Problems in Binder Design: Substitutions in a Minibinder Against a Jelly Roll Domain

The target is a beta galactosidase jelly roll domain-containing protein from Shewanella.

Target sequence: MIKKLLFIIFYLAICPQTHGFELIAPGSQWRYYDREPALPKSWYLAEFDDSQWSMNRAQFGYGEEDENTVTNYGADKDNKYPVQYFRTRFVQLEAPIKSHLVLRLLVDDGARVYLNGVKIYQVNLSSAGGASQFATNSLIEHVWIEVPLENVNLIQGENTLAVSVHQLSPTSSDLSFDLALVNLSVSTDTPAN

Starting binder, the first baseline: RRLTYRAVIDPEFYPDPDDPDGNKRRYRATIRLYAEGDDDPIEVTTEGDADDYDYNVSKFLRR

Predicted starting complex, target first:
């Protein structure tokens, strides 16, 4: 009887995994603002004009050796800019319905994330804190946070993601930013192997 | 060389059962911390007032 052989082969197989569609891949291009003055609240709105911002690929930051793009923290290493700002756009061709999005975020130390002008995630910041607040805690270095986003909708056409990255203090030695956004509502066509 | 970590957070928010007015919310979140190349995470569960969620999660990820 062949059942025992099939049983053994089946249990030794690696479980297939379902992958979503990457709306934003790690290492993608972003426009970034790493200068003075601090930006007005409108900076995270979809219609904000970022055409004069610098543009390069993630990972962004300073103080590490793994950055693709080294950002400017100002002229005084003991009085660094509290916040650096990042924007990117992606196109959703089909009319979206309720999406199951997963955010993957590499950040040192705190961040606010806005999709089409609506805050969808925050980490290591006070909820009552201002736009230029410092982060609350010193996080583990090189940690990717992965979290499902609830009640988040894409629009048909252009979508804008805006991120502010907040340092721990004016004397912080490093800053890091990269991001991926995955739509699990789009089932992969990869067969289970 | 520095290790890369992956912190998979699975939060749940729900009405506070001890709030008769239904205005307060609580959270329960599981954090799974994976070191690079390791499929066995350190798993921690945290819960509390929903207003403390970000602080409590960030505190777990603190150096």
């Amino acid at each position: 009887m062949i059942k025992k052989l099939l049983f053994i082969i089946f249990y030794l197989a690696i479980c297939p995994q379902t992958h979503g569609f990457e709306l934003i891949a790690p290492g993608s291009q972003w426009r970034y603002y790493d200068r003075e003055p601090a930006l007005p609240k409108s900076w995270y709105l979809a219609e904000f004009d970022d055409s004069q911002w610098s543009m390069n690929r993630a990972q962004f930051g300073y103080g590490e050796e793994d950055e693709n793009t080294v950002t400017n923290y100002g002229a005084d290493k003991d009085n660094k800019y509290p916040v650096q700002y990042f924007r990117t756009r992606f196109v959703q061709l089909e009319a979206p319905i309720k999406s199951h999005l997963v955010l993957r975020l590499l950040v040192d130390d705190g961040a606010r994330v806005y999709l089409n002008g609506v805050k969808i995630y925050q980490v290591n910041l006070s909820s009552a804190g201002g736009a230029s607040q410092f982060a609350t805690n010193s996080l583990i270095e090189h940690v990717w946070i992965e979290v499902p986003l609830e009640n988040v909708n894409l629009i048909q056409g252009e979508n804008t993601l805006a991120v502010s990255v907040h340092q721990l203090s004016p004397t912080s030695s490093d800053l890091s930013f990269d991001l991926a956004l995955v739509n699990l509502s789009v089932s992969t066509d990869t067969p289970a192997n | 060389r520095r290790l890369t970590y992956r912190a998979v957070i699975d939060p749940e928010f729900y009405p506070d059962p001890d709030d008769p007015d239904g205005n307060k919310r609580r959270y329960r979140a599981t954090i799974r911390l994976y070191a690079e190349g390791d499929d066995d995470p350190i798993e921690v569960t945290t819960e509390g007032d929903a207003d403390d969620y970000d602080y409590n999660v960030s505190k777990f990820l603190r150096r």

Nobody has measured how tightly any of these designs bind; the structures and the binding outcomes alike are computed predictions.

1. Problem: L61 lies in the binder's helix, near the end of the chain. What happens in the variant L61->R? Solution: The predicted effect is strongly negative, and the baseline is unchanged. In the baseline, L61 rests its side chain against the target's I145, while its backbone hydrogen-bonds with the backbone of I140. With R61 the prediction no longer settles on a reliable binding arrangement, so no new contacts can be read. A likely reason is that a charged side chain is a poor replacement for a greasy one beside isoleucine.

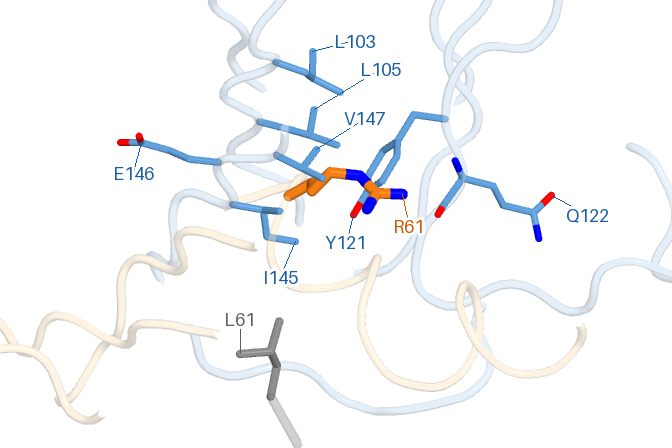
Close-up of L61->R laid onto the earlier design's pose, with the old side chain in gray, the new one in orange and target residues, including I145 and Q122, in blue. Only one of the repeated predictions is pictured each time, with dashes for its possible hydrogen bonds; the discussion ignores those that don't recur across predictions.

2. Problem: R2 and R63 sit in loops at opposite ends of the binder chain. What does the variant R2->F + R63->Q do? Solution: Strongly negative is the predicted effect, so neither substitution is kept. R2 forms salt bridges with the target's E64 and E141 and a hydrogen bond to H142; F2 still touches E64 and H142 but has no charge to offer. R63 forms salt bridges with D108 and E141; Q63 gives these up, though its backbone bond with S138 survives. The binder's D54 also loses its contacts with V123, N124 and L125. Losing two positive charges beside acidic residues probably hurts, but the pair cannot be split into separate shares.

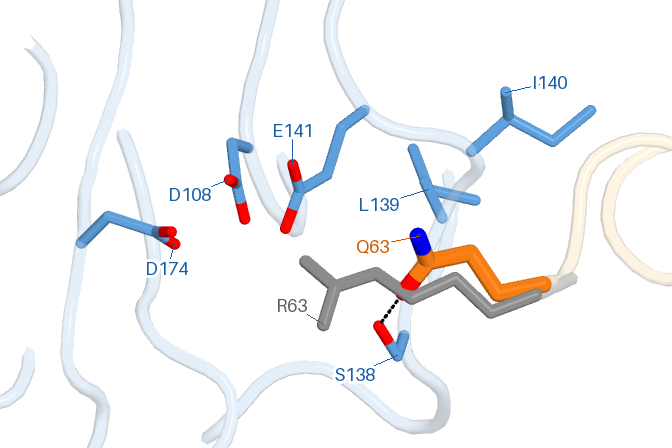
Close-up of R63->Q, with the target's D108, S138, L139, I140, E141 and D174 drawn.

3. Problem: D10 is in the binder's first strand and has no steady contact with the target. Does the variant D10->Q change anything? Solution: The predicted effect is positive, and D10->Q is carried forward into a new baseline. Where D10 touches nothing consistently, Q10 lies against the target's P148. Elsewhere, R63 loses its contact with L139, a small price by this prediction. The gain may come from the longer, uncharged side chain, which can reach the proline without bringing a negative charge.

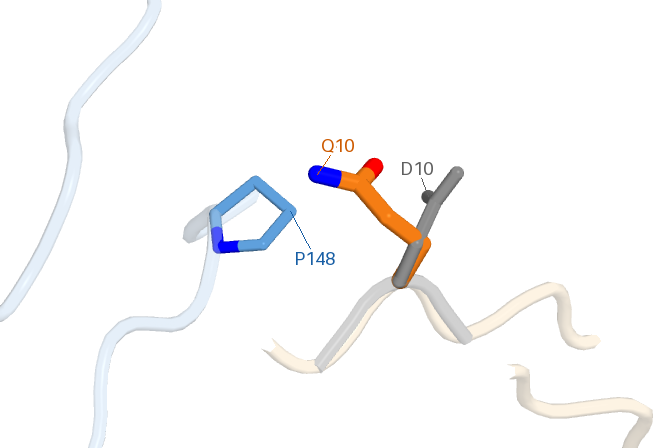
Close-up of D10->Q, with the target's P148 drawn.

4. Problem: D38 is a loop residue of the binder. Starting from the baseline that now holds Q10, what does the variant D38->S do? Solution: Here the predicted effect is negative, and D38 stays. Neither D38 nor S38 has a steady contact with the target, and no other contact is seen to change. The substitution removes a negative charge and shortens the side chain, but the interface offers no explanation for the loss.

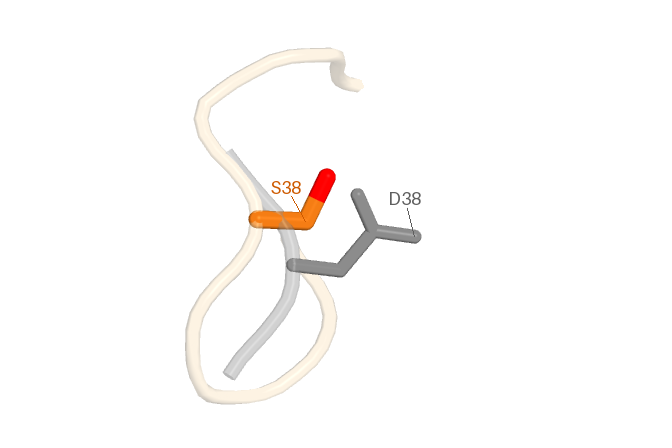
Close-up of D38->S, where no target residue is close enough to be drawn.

5. Problem: L3 is in a loop near the start of the binder, and S58 is in its helix. How does the variant L3->Q + S58->A fare? Solution: The predicted effect is neutral, and the baseline is kept. Residue 3 makes only slight contact with the target's E141 and H142, as leucine or as glutamine. S58 uses its side chain to hydrogen-bond to the backbone of N124; A58 cannot, yet it still rests against N124 and also meets N137. D54 loses its hydrogen bond to the backbone of L125. The retained contact at position 58 may soften the loss of the hydroxyl, though two substitutions made together could also offset each other.

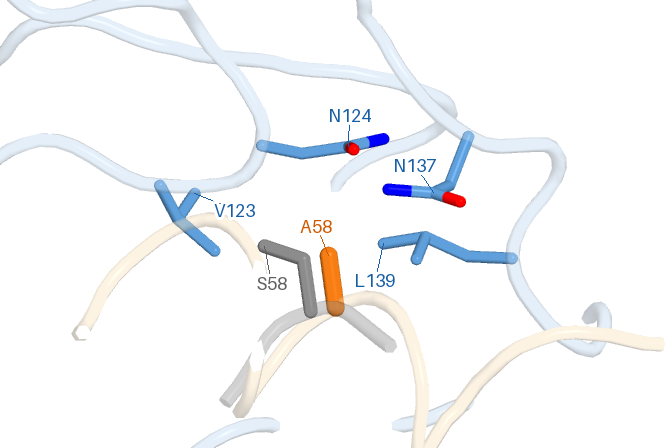
Close-up of S58->A, with the target's V123, N124, N137 and L139 drawn.

6. Problem: R2 is in the first loop and D54 is in the helix. What follows from the variant R2->Y + D54->G? Solution: This pair has a negative predicted effect and is not adopted. R2 pairs with the target's E64 and E141 through salt bridges; Y2 keeps only the contact with H142. D54 hydrogen-bonds through its side chain to Q122 and to the backbone of N124 and L125, whereas G54 has only a backbone-to-backbone bond with N124. There are gains too: Y53 now rests on Y121, and S58 trades its bond to the N124 backbone for bonds to the side chains of N124 and N137. These apparently do not make up for the lost charge and the lost carboxylate, whose separate costs remain unknown.

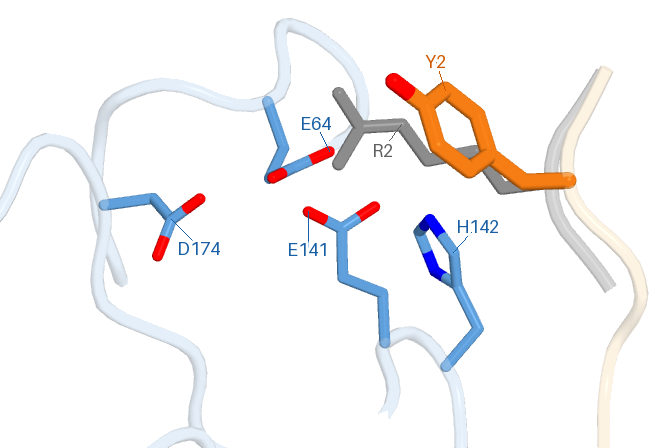
Close-up of R2->Y, with the target's E64, E141, H142 and D174 drawn.

7. Problem: Y55 is a helix residue of the binder. What does the variant Y55->I do? Solution: Strongly negative, by prediction, and tyrosine remains in the baseline. Y55 rests on the target's T136, while I55 only grazes V123, and the whole binder shifts its position. N56 picks up contacts with N124 and S138, and S58 meets L139. In exchange, Y5 loses I140, P11 loses V147, and S58 loses its bond to the N124 backbone. It may be that a purely greasy side chain suits this spot poorly, next to a polar threonine.

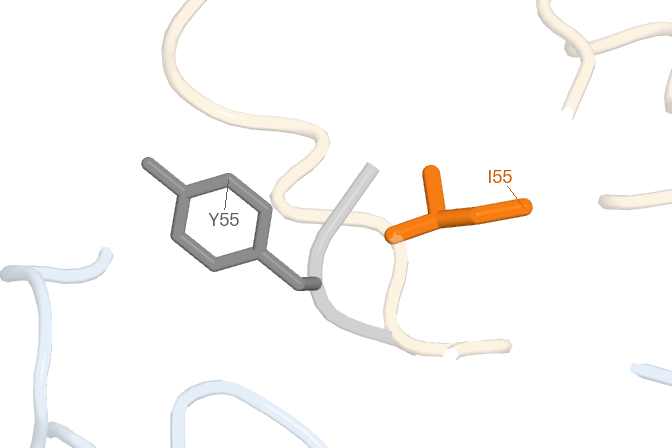
Close-up of Y55->I, with the old binder laid onto the new pose and no target residue close enough to be drawn.

8. Problem: I9 is in the first strand and D54 is in the helix. What is the result of the variant I9->V + D54->G? Solution: The predicted effect is negative, leaving the baseline as it was. I9 rests on the target's I145 and V147; V9 keeps V147 and the backbone bond with E146 but loses I145. D54's hydrogen bonds to Q122, N124 and L125 vanish, and G54 leaves only passing contact with Q122, V123 and N124. S58 swaps its bond to the N124 backbone for one to N137. A smaller greasy side chain and a missing carboxylate both plausibly weaken the fit, but this variant does not say which matters more.

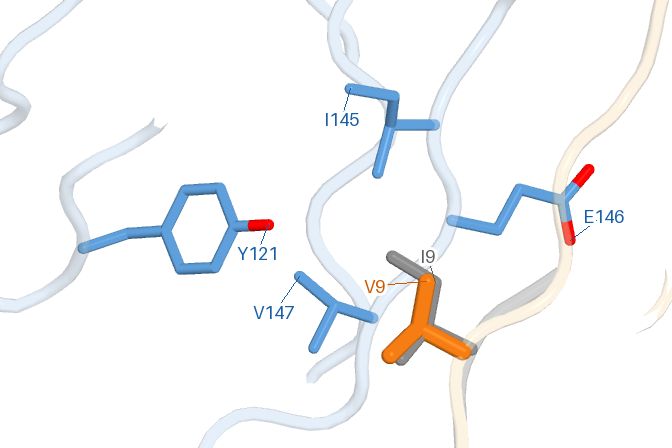
Close-up of I9->V, with the target's Y121, I145, E146 and V147 drawn.

9. Problem: A7 is in the first strand and Y53 is in the helix. Does the variant A7->I + Y53->Q help? Solution: No, the predicted effect is negative, and both residues revert. A7 holds the target through backbone bonds with W144 and E146. I7 keeps those and adds contact with V143 and I145, and Q53 rests on Y121, which Y53 only grazes. F13 and R25 also reach E150, and Y55 reaches V147. Yet the binder shifts, and P11 loses V147 while D54 and S58 lose their bonds to the backbone of L125 and N124. The bulkier residue 7 may force this shift, but the paired substitution leaves that open.

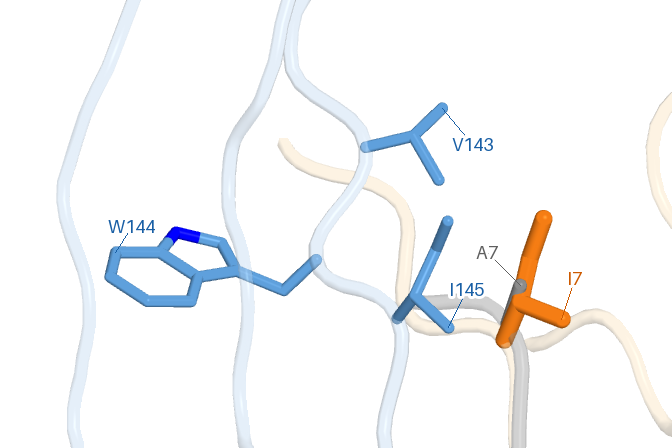
Close-up of A7->I, with the target's V143, W144 and I145 drawn.

10. Problem: L61 ends the helix side of the interface, and R63 is the binder's last residue. What does the variant L61->V + R63->S do? Solution: A strongly negative effect is predicted, and neither substitution is carried forward. V61 retains the backbone bond with the target's I140 but loses the contact with I145. R63 forms a salt bridge with E141; S63 cannot, although it keeps its backbone bond with S138 and adds a side-chain bond there. Less greasy bulk and a missing positive charge are both plausible causes, and they cannot be separated here.

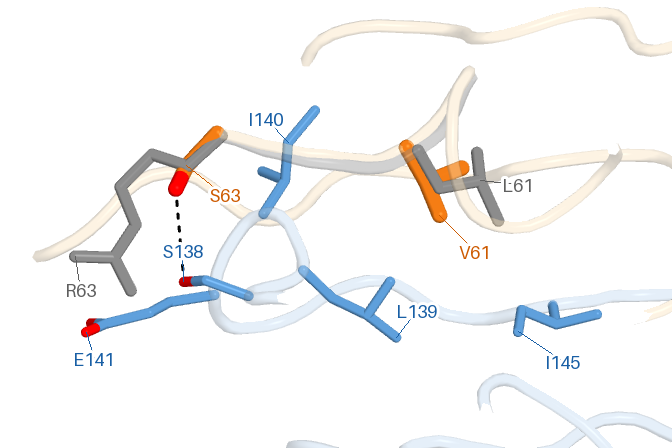
Close-up of R63->S and L61->V, with the target's S138, L139, I140, E141 and I145 drawn.

11. Problem: The helix residue Y55 is changed again, this time to a polar side chain. What does the variant Y55->Q do? Solution: The predicted effect is neutral, and Y55 remains in the baseline. Y55 touches the target's T136, whereas Q55 has no steady contact at all. That contact therefore seems dispensable, which suggests that the trouble with isoleucine here goes beyond losing T136.

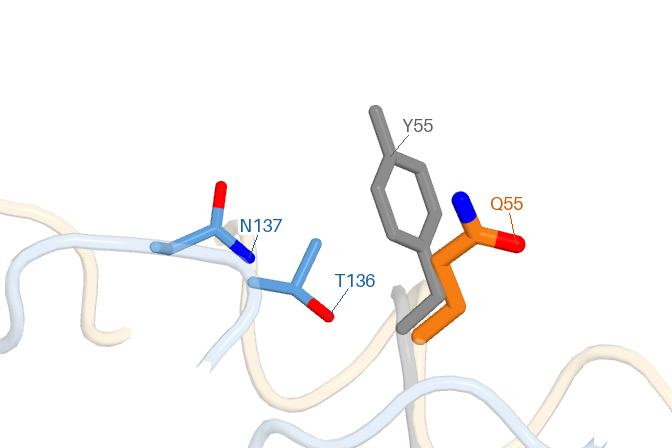
Close-up of Y55->Q, with the target's T136 and N137 drawn.

12. Problem: A7, in the first strand, is replaced by a polar residue. What does the variant A7->N do? Solution: The predicted effect is negative, and by a wide margin; alanine stays. A7's backbone bonds with W144 and E146 of the target. With N7 the model finds no trustworthy placement for the binder, so the fate of those bonds is unknown. A larger, polar side chain is probably unwelcome near the greasy V143 and I145.

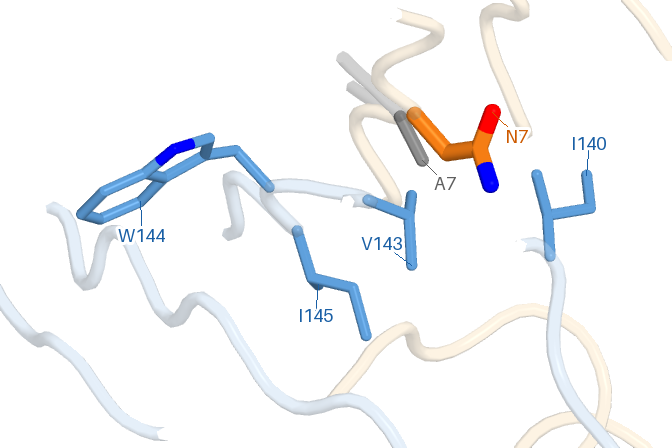
Close-up of A7->N laid onto the earlier design's pose, with the target's I140, V143, W144 and I145 drawn.

13. Problem: I9, in the first strand, is replaced by an aromatic but polar residue. How does the variant I9->H perform? Solution: Its predicted effect is strongly negative, so I9 is retained. The isoleucine rests on the target's I145 and V147, and its backbone bonds with E146. For H9 no dependable complex is predicted. Histidine is more polar than isoleucine, which likely makes it a weaker partner for two greasy neighbors.

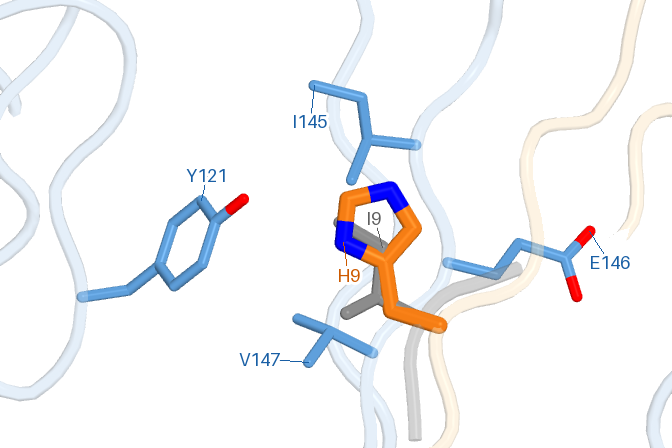
Close-up of I9->H, with the target's Y121, I145, E146 and V147 drawn.

14. Problem: L61 in the helix is trimmed rather than charged. What does the variant L61->A do? Solution: Once more the predicted effect is strongly negative, and the baseline keeps leucine. L61 covers the target's I145 and shares a backbone bond with I140. With A61 the predicted complex loses its definition. Alanine is still nonpolar, so the missing bulk is the likely problem.

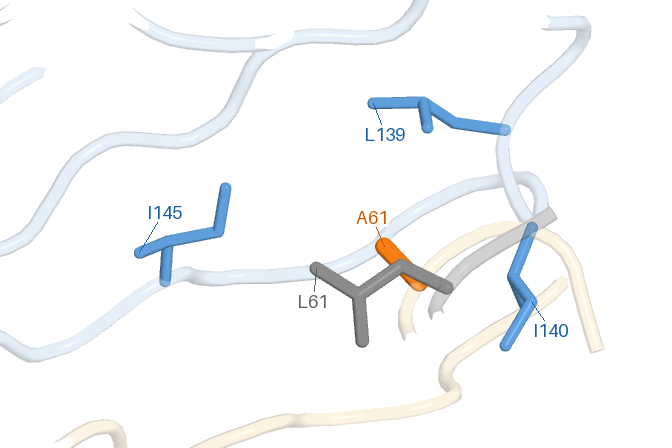
Close-up of L61->A laid onto the earlier design's pose, with the target's L139, I140 and I145 drawn.

15. Problem: Q10 is the glutamine adopted earlier in the first strand, and R62 is in the final loop. What does the variant Q10->A + R62->K do? Solution: The predicted effect is negative, and both changes are dropped. Q10 rests on the target's P148, which A10 does not reach. R62 sits against N137, while K62, still positively charged, makes only fleeting contact with N137, S138, L139 and I140. S58 gains a hydrogen bond to N124, without rescuing the variant. Losing the proline contact may contribute, but the lysine could be equally responsible.

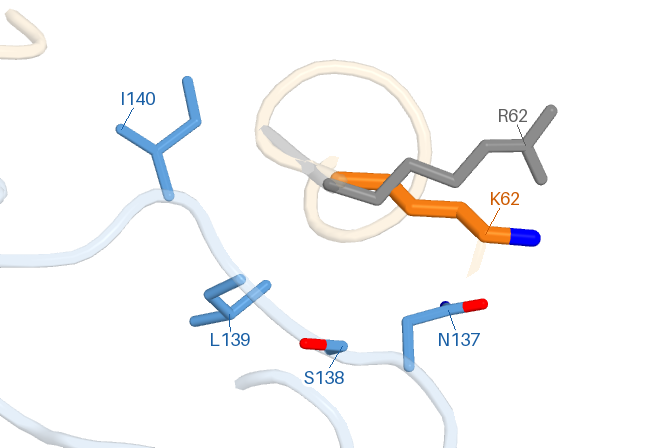
Close-up of R62->K, with the target's N137, S138, L139 and I140 drawn.

16. Problem: I9 is tested with an acidic side chain. What does the variant I9->E do? Solution: The predicted effect is strongly negative, and I9 remains. The baseline's contacts with the target's I145 and V147 are greasy ones, and the backbone bond is with E146. With E9, no reliable binding arrangement emerges. A negative charge placed among greasy residues, and close to the acidic E146, is a plausible cause.

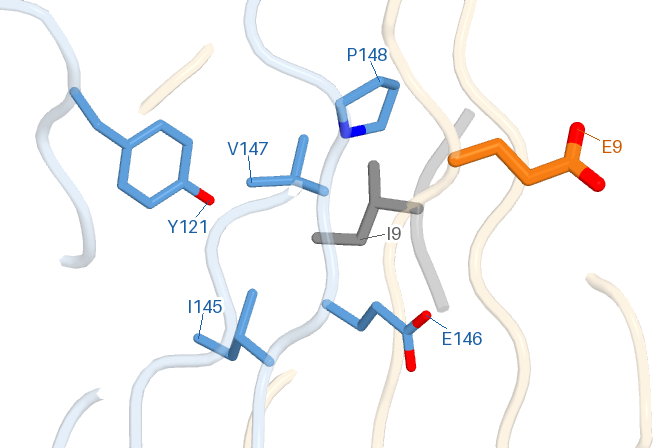
Close-up of I9->E laid onto the earlier design's pose, with the target's Y121, I145, E146, V147 and P148 drawn.

17. Problem: Y53 and Y55 are both tyrosines in the helix. What does the variant Y53->L + Y55->Q do? Solution: The predicted effect is positive, and both substitutions enter the baseline. Y53 only grazes the target's Y121 and V147, and L53 has no steady contact. Q55 now hydrogen-bonds through its side chain to T136 and to the backbone of L125. F13 comes to rest on E150, and R25 forms a salt bridge with it. P11 loses V147, and D54 loses its bond to the L125 backbone. Because Y55->Q alone is neutral, the gain appears to need Y53->L, alone or in combination; the contacts do not show how L53 helps.

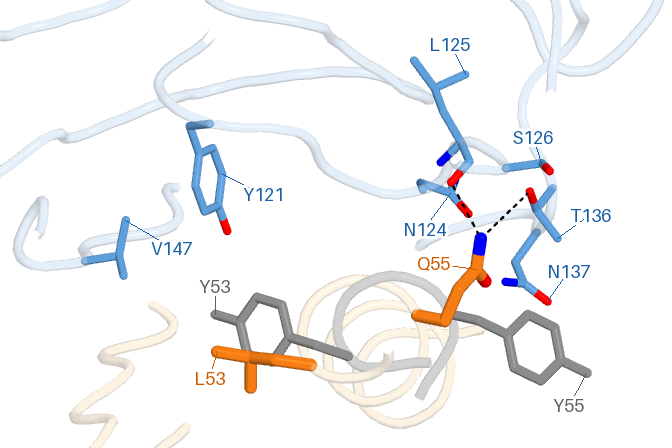
Close-up of Y55->Q and Y53->L, with target residues including Y121, L125, T136 and V147 drawn.

The last baseline is the overall best design. It carries D10->Q, Y53->L and Y55->Q, and its predicted binding is far better than that of the starting binder.

Final sequence: RRLTYRAVIQPEFYPDPDDPDGNKRRYRATIRLYAEGDDDPIEVTTEGDADDLDQNVSKFLRR

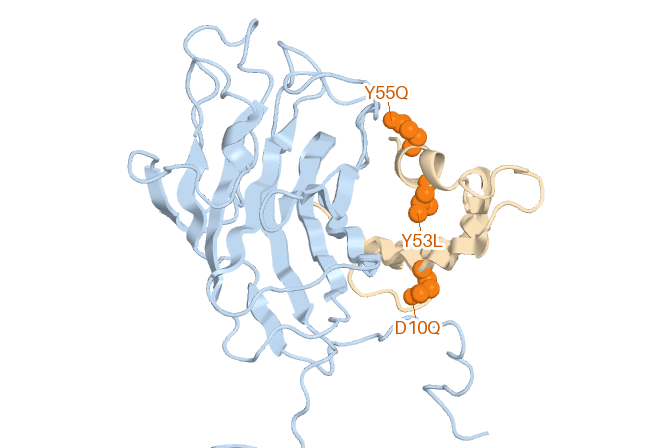
The whole final complex, with the target in pale blue, the binder in pale orange and the side chains that differ from the start as orange spheres.

What this target wants from a binder, as far as the predictions show, is a greasy core flanked by well-placed charges. The core is carried by I9 and L61, which meet the target's I145, with I9 also covering V147. Position 9 favors a full-sized aliphatic side chain: histidine and glutamate are strongly disfavored, and valine does worse in a variant that also alters D54. Position 61 favors leucine, since arginine and alanine each fail alone and valine fails alongside R63->S. Position 7 favors small alanine, whose backbone bonds with W144 and E146; asparagine fails there, and isoleucine brings no benefit in its paired test.

Around this core, the target's acidic residues favor positive charge. R2 faces E64 and E141, R63 faces E141, and in the final design R6 pairs with E146 and R25 with E150. Every variant that removes the charge at position 2 or 63 does worse, though always with a second substitution present. D54 is best kept as well, because its side chain bonds to the target and both variants with glycine there lose ground, again in pairs.

Other positions leave more room. Position 10 favors glutamine over aspartate, and alanine looks less suitable, though it is tested only together with R62->K. Position 55 accepts glutamine but not isoleucine, and glutamine appears in the better design only together with L53. S58->A is tolerated alongside L3->Q. D38 is a reminder that a residue far from the interface can still matter to the prediction for reasons the contacts do not reveal. The predictions therefore favor keeping the greasy core and the arginines intact, avoiding polar or shortened side chains at positions 9 and 61, and exploring changes at the edges.